Biochemist: Which surface does this minibinder cover? The target is a hemerythrin-like domain-containing protein from Betaproteobacteria.

Target sequence: MTISKSASTGTSPRSSKSTRSPPNQGVLTLLKEDHREVKKLFTAYQRLVDLEASTAQRRIAVQQICTLLTVHATVEEELFYPALRTGSEDAKDLLDEAEVEHASVKDLVTQLQDMDPTDFLYNAKVKVLGEYVNHHVKEEESELFPKAKKTELDLDELGIQVKNRKEELMGSGIQ

Starting binder: QSAPERASRLAKYLSPEQRRQFIQLAQPVAESFFGEEEFEEDEEEESPEEEMEDFLDILIILMIAILQQ

The two are predicted to dock like this:
Amino acid sequence: MTISKSASTGTSPRSSKSTRSPPNQGVLTLLKEDHREVKKLFTAYQRLVDLEASTAQRRIAVQQICTLLTVHATVEEELFYPALRTGSEDAKDLLDEAEVEHASVKDLVTQLQDMDPTDFLYNAKVKVLGEYVNHHVKEEESELFPKAKKTELDLDELGIQVKNRKEELMGSGIQ
Amino acid sequence: QSAPERASRLAKYLSPEQRRQFIQLAQPVAESFFGEEEFEEDEEEESPEEEMEDFLDILIILMIAILQQ
């Protein structure tokens, strides 16, 4: 739900706890939604670059990219990857690779957050970050997610956990 | 609230100058989605509805960048 009712209406416990999320919110669907969202953010950034938008506008877009990637990687590392390591010996090598790719993404995120957007490497670093993310996403969706479907993991329950954790990270600020 | 409604609501907050800036930013996006390009269909089996939502979401992102600058 979009939002914002700002501070949620009323203070009594709302049905959000007793009301289940939509039935088709398994963890793989939630992660694919994040992947699609970050692709849209990179597309918007490239448009800002192509039309020579201001540094302030570009910084706003980069912050959205960095926040989404940080939250997404966090829930994967805290919840999805450990569950999959336990549920599938076959996924070990892919998960090891994903952890290394996450580290590379986080390094570029940190660099970009510490950079002045007037640095002439800024746009190049966003482009390379987008390439790393695109490669990582394609490998996850084409290889890791099919392995997750073959496990006995409860992907719907895991999706509830991931959704709740994302809300915590977004609502209380990033850790 | 649907992407068209969100986009329409955000557009009302743009000043005339910001609206001109938005149109310049949005035109290449519109050309990418609806221009005469021969985009390859296997980009990602999206339905026309999903493609329109992606387009509108990008416009929303651009409007936010303008409004928060």

Structural biologist: Mostly a pair of neighbouring helices. On the target, Arg36 and Lys40 form a positive patch, Ala44, Leu48 and Leu51 make a nonpolar stretch beside Arg47, and Gln57 and Ile60 lie beyond a short loop. The binder covers this with its second and third helices. All the structures and binding outcomes here come from computer prediction, with nothing measured.

Biochemist: What happens with alanine in place of Gln68, at the end of the binder's third helix?

Structural biologist: That mutant is predicted to bind more tightly. The glutamine only grazes the target's Ile60, whereas alanine rests against it. A small nonpolar group probably suits that hydrocarbon surface better than a long polar one. The edit joins the parent sequence, the best design so far, against which each new mutant is judged.

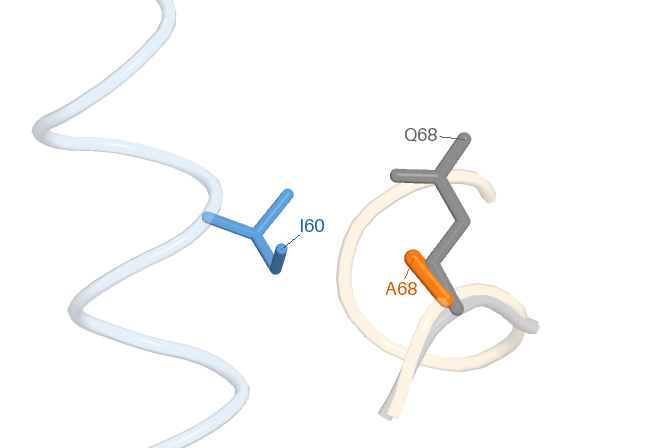
Alanine in place of binder Gln68 beside target Ile60, with the old side chain gray, the new one orange and target residues blue. Throughout, dashed lines are the polar contacts of just the one model drawn; the text goes by what most predictions agree on, which may be fewer bonds.

Biochemist: And tryptophan in place of Leu62, in the same helix?

Structural biologist: It comes out far behind in the prediction. Leucine fits against the target's Ala44 and Leu48, but with tryptophan the binder has no reliable placement. Both are hydrophobic, so I suspect the rigid double ring is too large for the space. Leu62 stays.

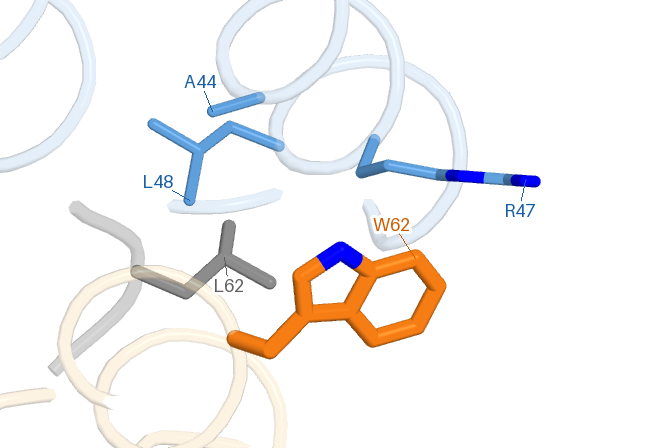
Tryptophan in place of binder Leu62, with target Ala44, Arg47 and Leu48.

Biochemist: How about reversing a charge, with lysine in place of the binder's Asp57?

Structural biologist: That is expected to hurt badly. The aspartate lies against the target's Lys40 and forms a salt bridge with it, though it also sits near the target's negative Glu37. The mutant yields no trustworthy arrangement of the complex. Presumably, facing Lys40 with another positive charge costs more than any attraction to Glu37 repays, so the aspartate is kept.

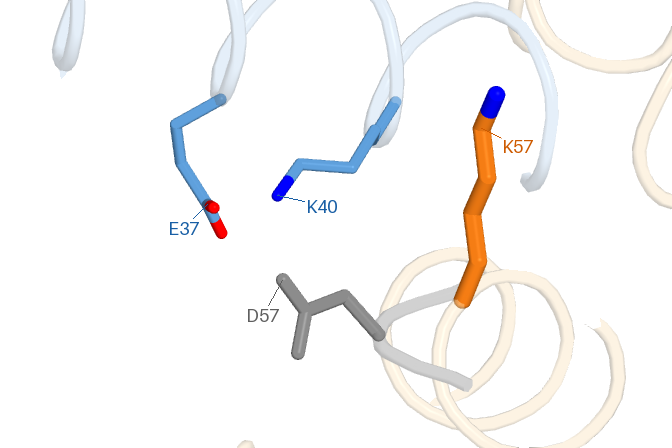
Lysine in place of binder Asp57, overlaid on the parent's pose, with target Glu37 and Lys40.

Biochemist: Next door, what does arginine in place of Ile58 do?

Structural biologist: The binder is predicted to bind much more weakly. Isoleucine covers the target's Lys40, Thr43 and Ala44, and with arginine the model cannot settle on a position for the binder. The edit likely puts a charge into a close nonpolar fit, right beside a positive lysine. The parent keeps Ile58.

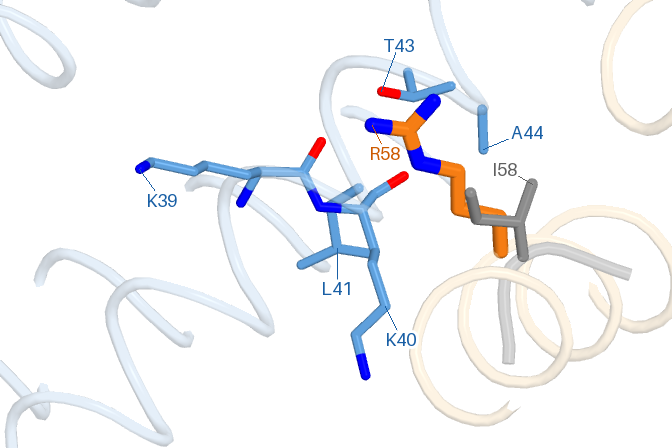
Arginine in place of binder Ile58, overlaid on the parent's pose, with target Lys40, Thr43 and Ala44 among the residues drawn.

Biochemist: Over on the second helix, what about tyrosine in place of Gln24?

Structural biologist: This mutant falls well behind in the prediction and is set aside. Glutamine just brushes the target's Leu51, and with tyrosine the binding mode becomes uncertain. One might expect a ring to suit a leucine, and losing so faint a contact doesn't explain the result.

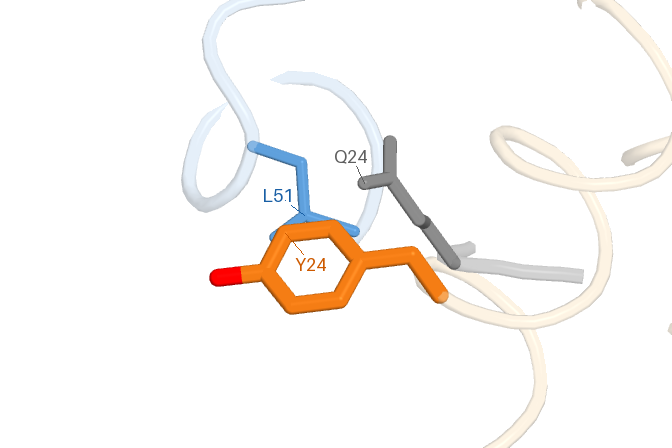
Tyrosine in place of binder Gln24, with target Leu51.

Biochemist: Back on the third helix, how does isoleucine in place of Ala65 fare?

Structural biologist: It is expected to help. Alanine touches the target's Gln57 and Ile60, and isoleucine keeps those while reaching Leu48 and Ala61, apparently filling a hollow between the target's helices. Elsewhere, the binder's Ile58 loses touch with Ala44, and its Glu44 is no longer near the target's like-charged Glu141, which may also contribute. Ile65 goes into the parent sequence.

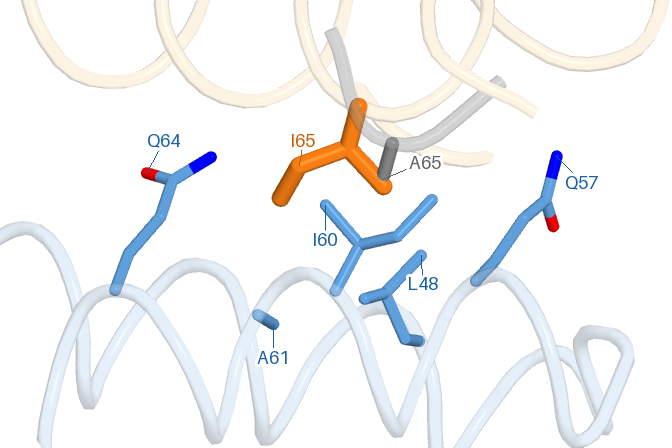
Isoleucine in place of binder Ala65, with target Leu48, Gln57, Ile60, Ala61 and Gln64.

Biochemist: What about threonine in place of the neighbouring Ile66?

Structural biologist: Much weaker binding is predicted, so Ile66 remains. Either residue hardly meets the target's Gln57, and the differences turn up on the second helix. The binder's Gln21 loses its hydrogen bond to Gln57, and its Leu25 and Pro28 leave the target's Arg47, with Pro28 now against Leu51. Perhaps Ile66 helps hold the binder's helices in register, which a smaller, polar residue does poorly.

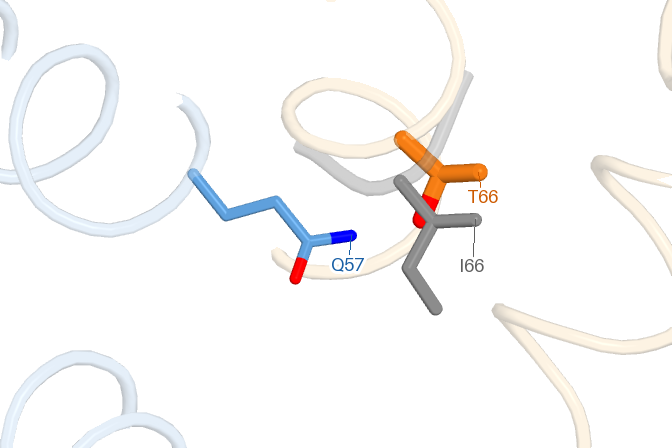
Threonine in place of binder Ile66, with target Gln57.

Biochemist: Suppose we put methionine in place of the new Ile65?

Structural biologist: The prediction puts that far behind, and isoleucine stays. Methionine still reaches the target's Leu48 and Ala61 but gives up Gln57 and Ile60. The binder also loses Gln21's hydrogen bond and Leu62's contact with Leu48, although its Glu46 gains a salt bridge to the target's Arg36. Taking alanine, isoleucine and methionine together, I infer that this hollow favors compact, branched bulk over either a small group or a long, flexible chain.

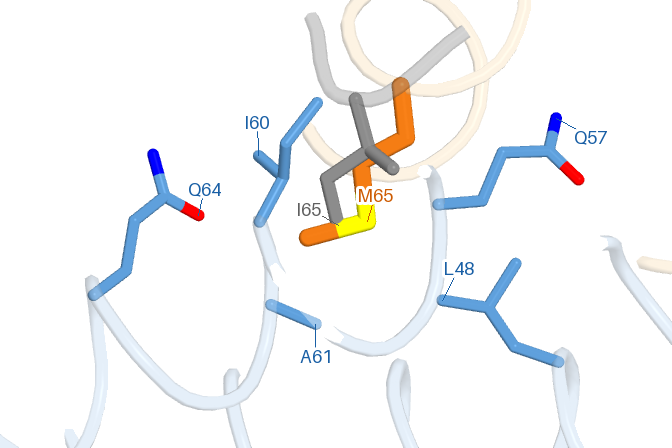
Methionine in place of binder Ile65, with target Leu48, Gln57, Ile60, Ala61 and Gln64.

Biochemist: And alanine in place of Glu50, early in the third helix?

Structural biologist: It comes out about level in the prediction, so the parent is unchanged. Glutamate and alanine both only skim the target's Arg36. An acid near an arginine can look important, but this side chain seems to contribute little.

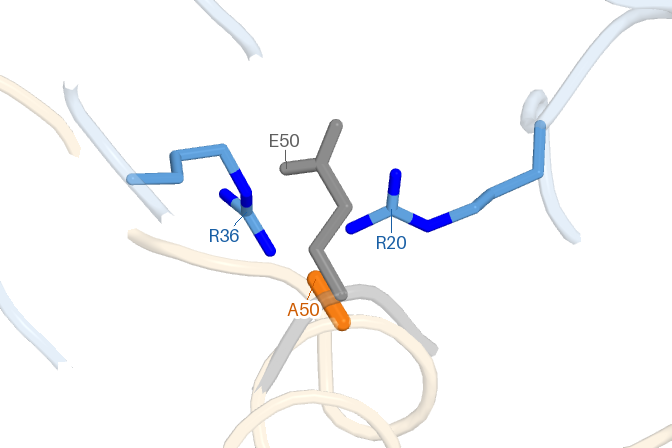
Alanine in place of binder Glu50, with target Arg20 and Arg36.

Biochemist: Now that the parent carries Ile65, what does tyrosine in place of Gln24 do?

Structural biologist: Again it is expected to hurt a great deal, and it is not kept. In this parent the glutamine lies against the target's Leu51, and tyrosine does too. But the binder's Leu25 and Pro28 come away from Arg47, Pro28 moves onto Leu51, and Leu62 loses Leu48. The ring may displace the helix at its neighbours' expense, which could also account for the earlier tyrosine result.

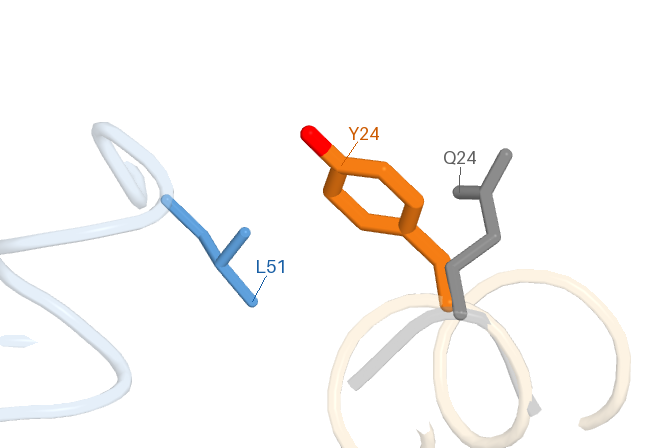
Tyrosine in place of binder Gln24, with the parent overlaid on the mutant's pose and target Leu51 drawn.

Biochemist: What if we keep a charge but shorten it, with aspartate in place of Glu50?

Structural biologist: Predicted binding is essentially unchanged, and Glu50 stays. Aspartate is just as marginally in touch with the target's Arg36. Together with the alanine mutant, that suggests neither charge nor length matters much here.

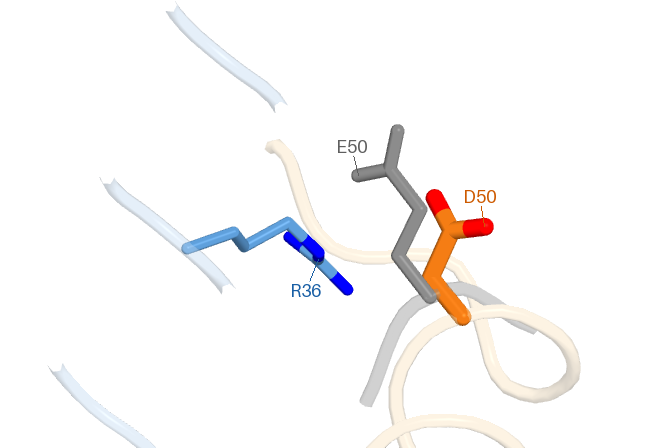
Aspartate in place of binder Glu50, with target Arg36.

Biochemist: How does glutamate in place of Gln21, on the second helix, turn out?

Structural biologist: This mutant is predicted to bind far more weakly and is dropped. The hydrogen bond to the target's Gln57 survives, and the only contact lost is between the binder's Leu25 and the target's Arg47. That hardly explains so large an effect. Since the two side chains have nearly the same shape, I suspect a negative charge is costly beside this largely nonpolar patch.

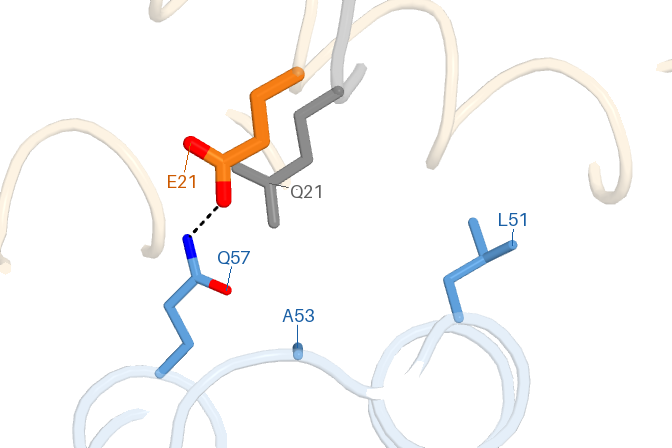
Glutamate in place of binder Gln21, with target Leu51, Ala53 and Gln57.

Biochemist: Further along that helix, what about leucine in place of Pro28?

Structural biologist: Leucine comes out ahead in the prediction. Proline touches the target's Arg47, while leucine spans both Arg47 and Leu51. It also restores the backbone amide hydrogen that proline lacks, which may steady the helix. On the third helix, Ile58 regains the target's Ala44, Glu53 forms a salt bridge with Arg36, and Glu50 makes a backbone hydrogen bond with that arginine, so the whole binder seems better seated. The parent sequence takes on Leu28.

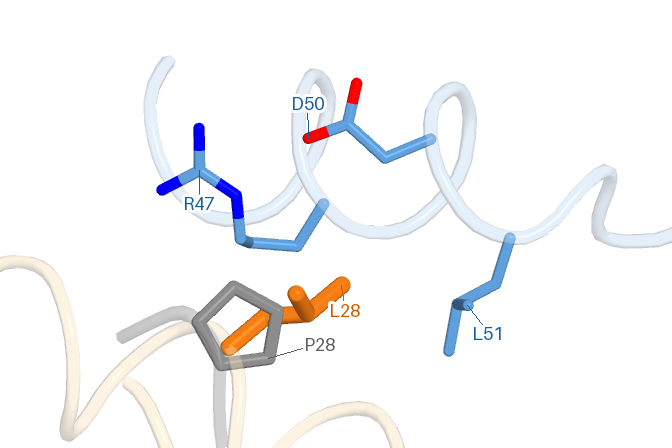
Leucine in place of binder Pro28, with target Arg47, Asp50 and Leu51.

Biochemist: And phenylalanine in place of Gln21?

Structural biologist: It is expected neither to help nor to hurt, so glutamine is retained. The ring trades the hydrogen bond to the target's Gln57 for nonpolar contact with Leu51 and Ala53. This position appears to accept either neutral solution, which fits the idea that glutamate's trouble is its charge.

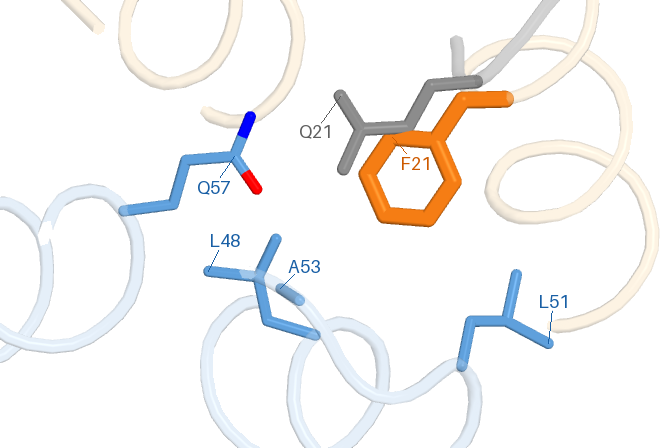
Phenylalanine in place of binder Gln21, with target Leu48, Leu51, Ala53 and Gln57.

Biochemist: What does methionine in place of Leu14 do, in the loop before the second helix?

Structural biologist: The prediction shows no real difference. Neither residue has a consistent contact with the target, although the binder's Gln24 comes to rest on the target's Leu51. A similar hydrophobic side chain is apparently tolerated away from the interface, and the parent keeps Leu14.

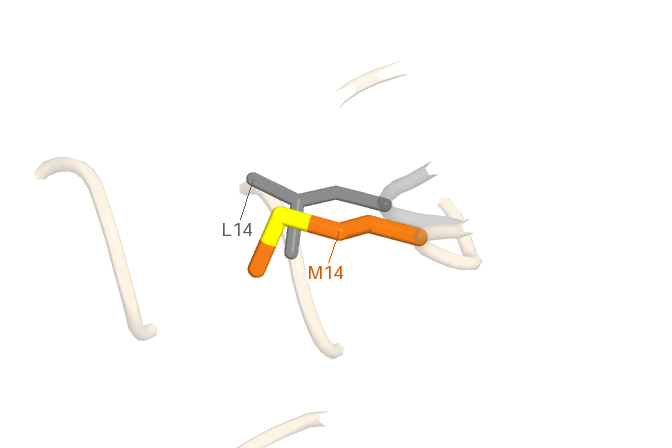
Methionine in place of binder Leu14, with no target residue close enough to draw.

Biochemist: How about glutamate in place of Ser32, on the second helix?

Structural biologist: The two are roughly tied in the prediction, so serine stays. It scarcely reaches the target's Arg47, whereas glutamate forms a salt bridge with it. At an exposed edge, such a pair probably gains about as much as both charges give up in contact with water.

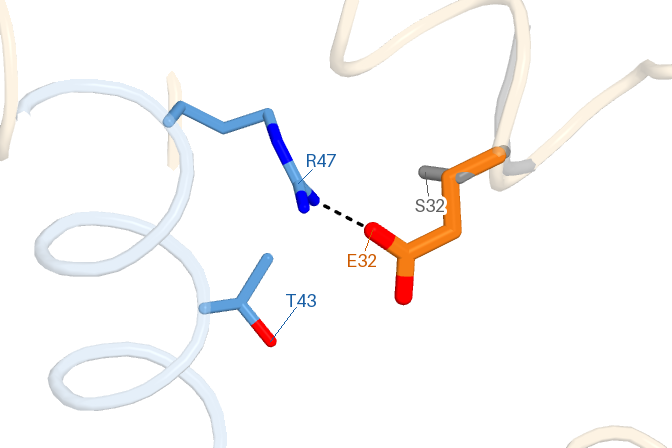
Glutamate in place of binder Ser32, with target Thr43 and Arg47.

Biochemist: And glutamate in place of Gln18, near the start of that helix?

Structural biologist: That is expected to hurt severely, and it isn't adopted. Neither side chain stays in touch with the target, yet the binder's Leu25 loses the target's Leu48 and its Glu53 loses the salt bridge to Arg36. The contacts don't reveal how the edit causes this.

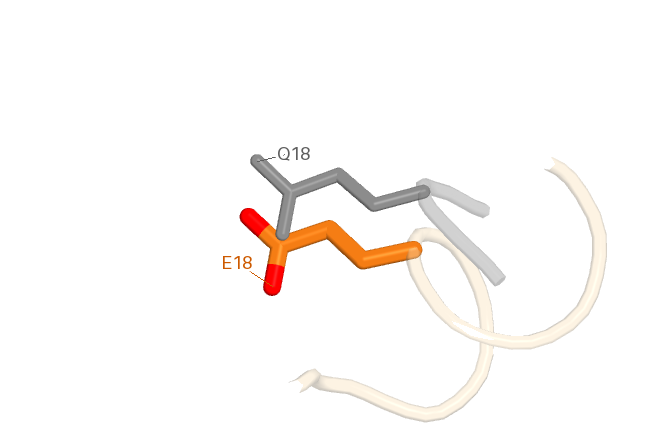
Glutamate in place of binder Gln18, with the parent overlaid on the mutant's pose and no target residue close enough to draw.

Biochemist: Which design is best overall, then?

Structural biologist: The one with alanine in place of Gln68, isoleucine in place of Ala65 and leucine in place of Pro28. It is predicted to bind much more tightly than the starting binder, and its interface is modelled with confidence.

Final binder: QSAPERASRLAKYLSPEQRRQFIQLAQLVAESFFGEEEFEEDEEEESPEEEMEDFLDILIILMIIILAQ

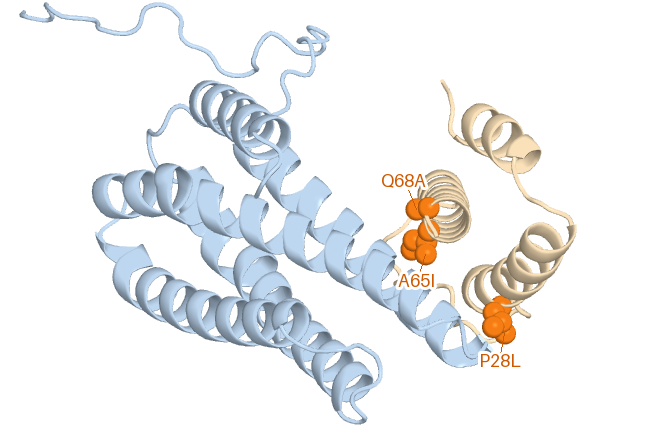
The final complex, with the target pale blue, the binder pale orange and the side chains that differ from the start as orange spheres.

Biochemist: So what does this target want from a binder?

Structural biologist: The predictions favor medium-sized aliphatic side chains along its nonpolar stretch. The binder's Leu25, Leu28 and Val29 cover the target's Arg47, with the leucines extending to Leu51. Its Ile58, Ile61 and Leu62 follow the helix from Lys40 to Leu48, Ile65 fills the hollow by Ile60, and a small residue suits position 68. They also favor acids at binder positions 53, 54 and 57, facing the target's Arg36 and Lys40, and a neutral residue at 21, while binder positions 14, 32 and 50 tolerate the edits tried.

On the binder, they argue against positive charge at 57 or 58, large rings at 24 or 62, methionine at 65, threonine at 66, and glutamate at 18 or 21. Above all, they favor snug nonpolar additions that leave both binder helices seated on the target.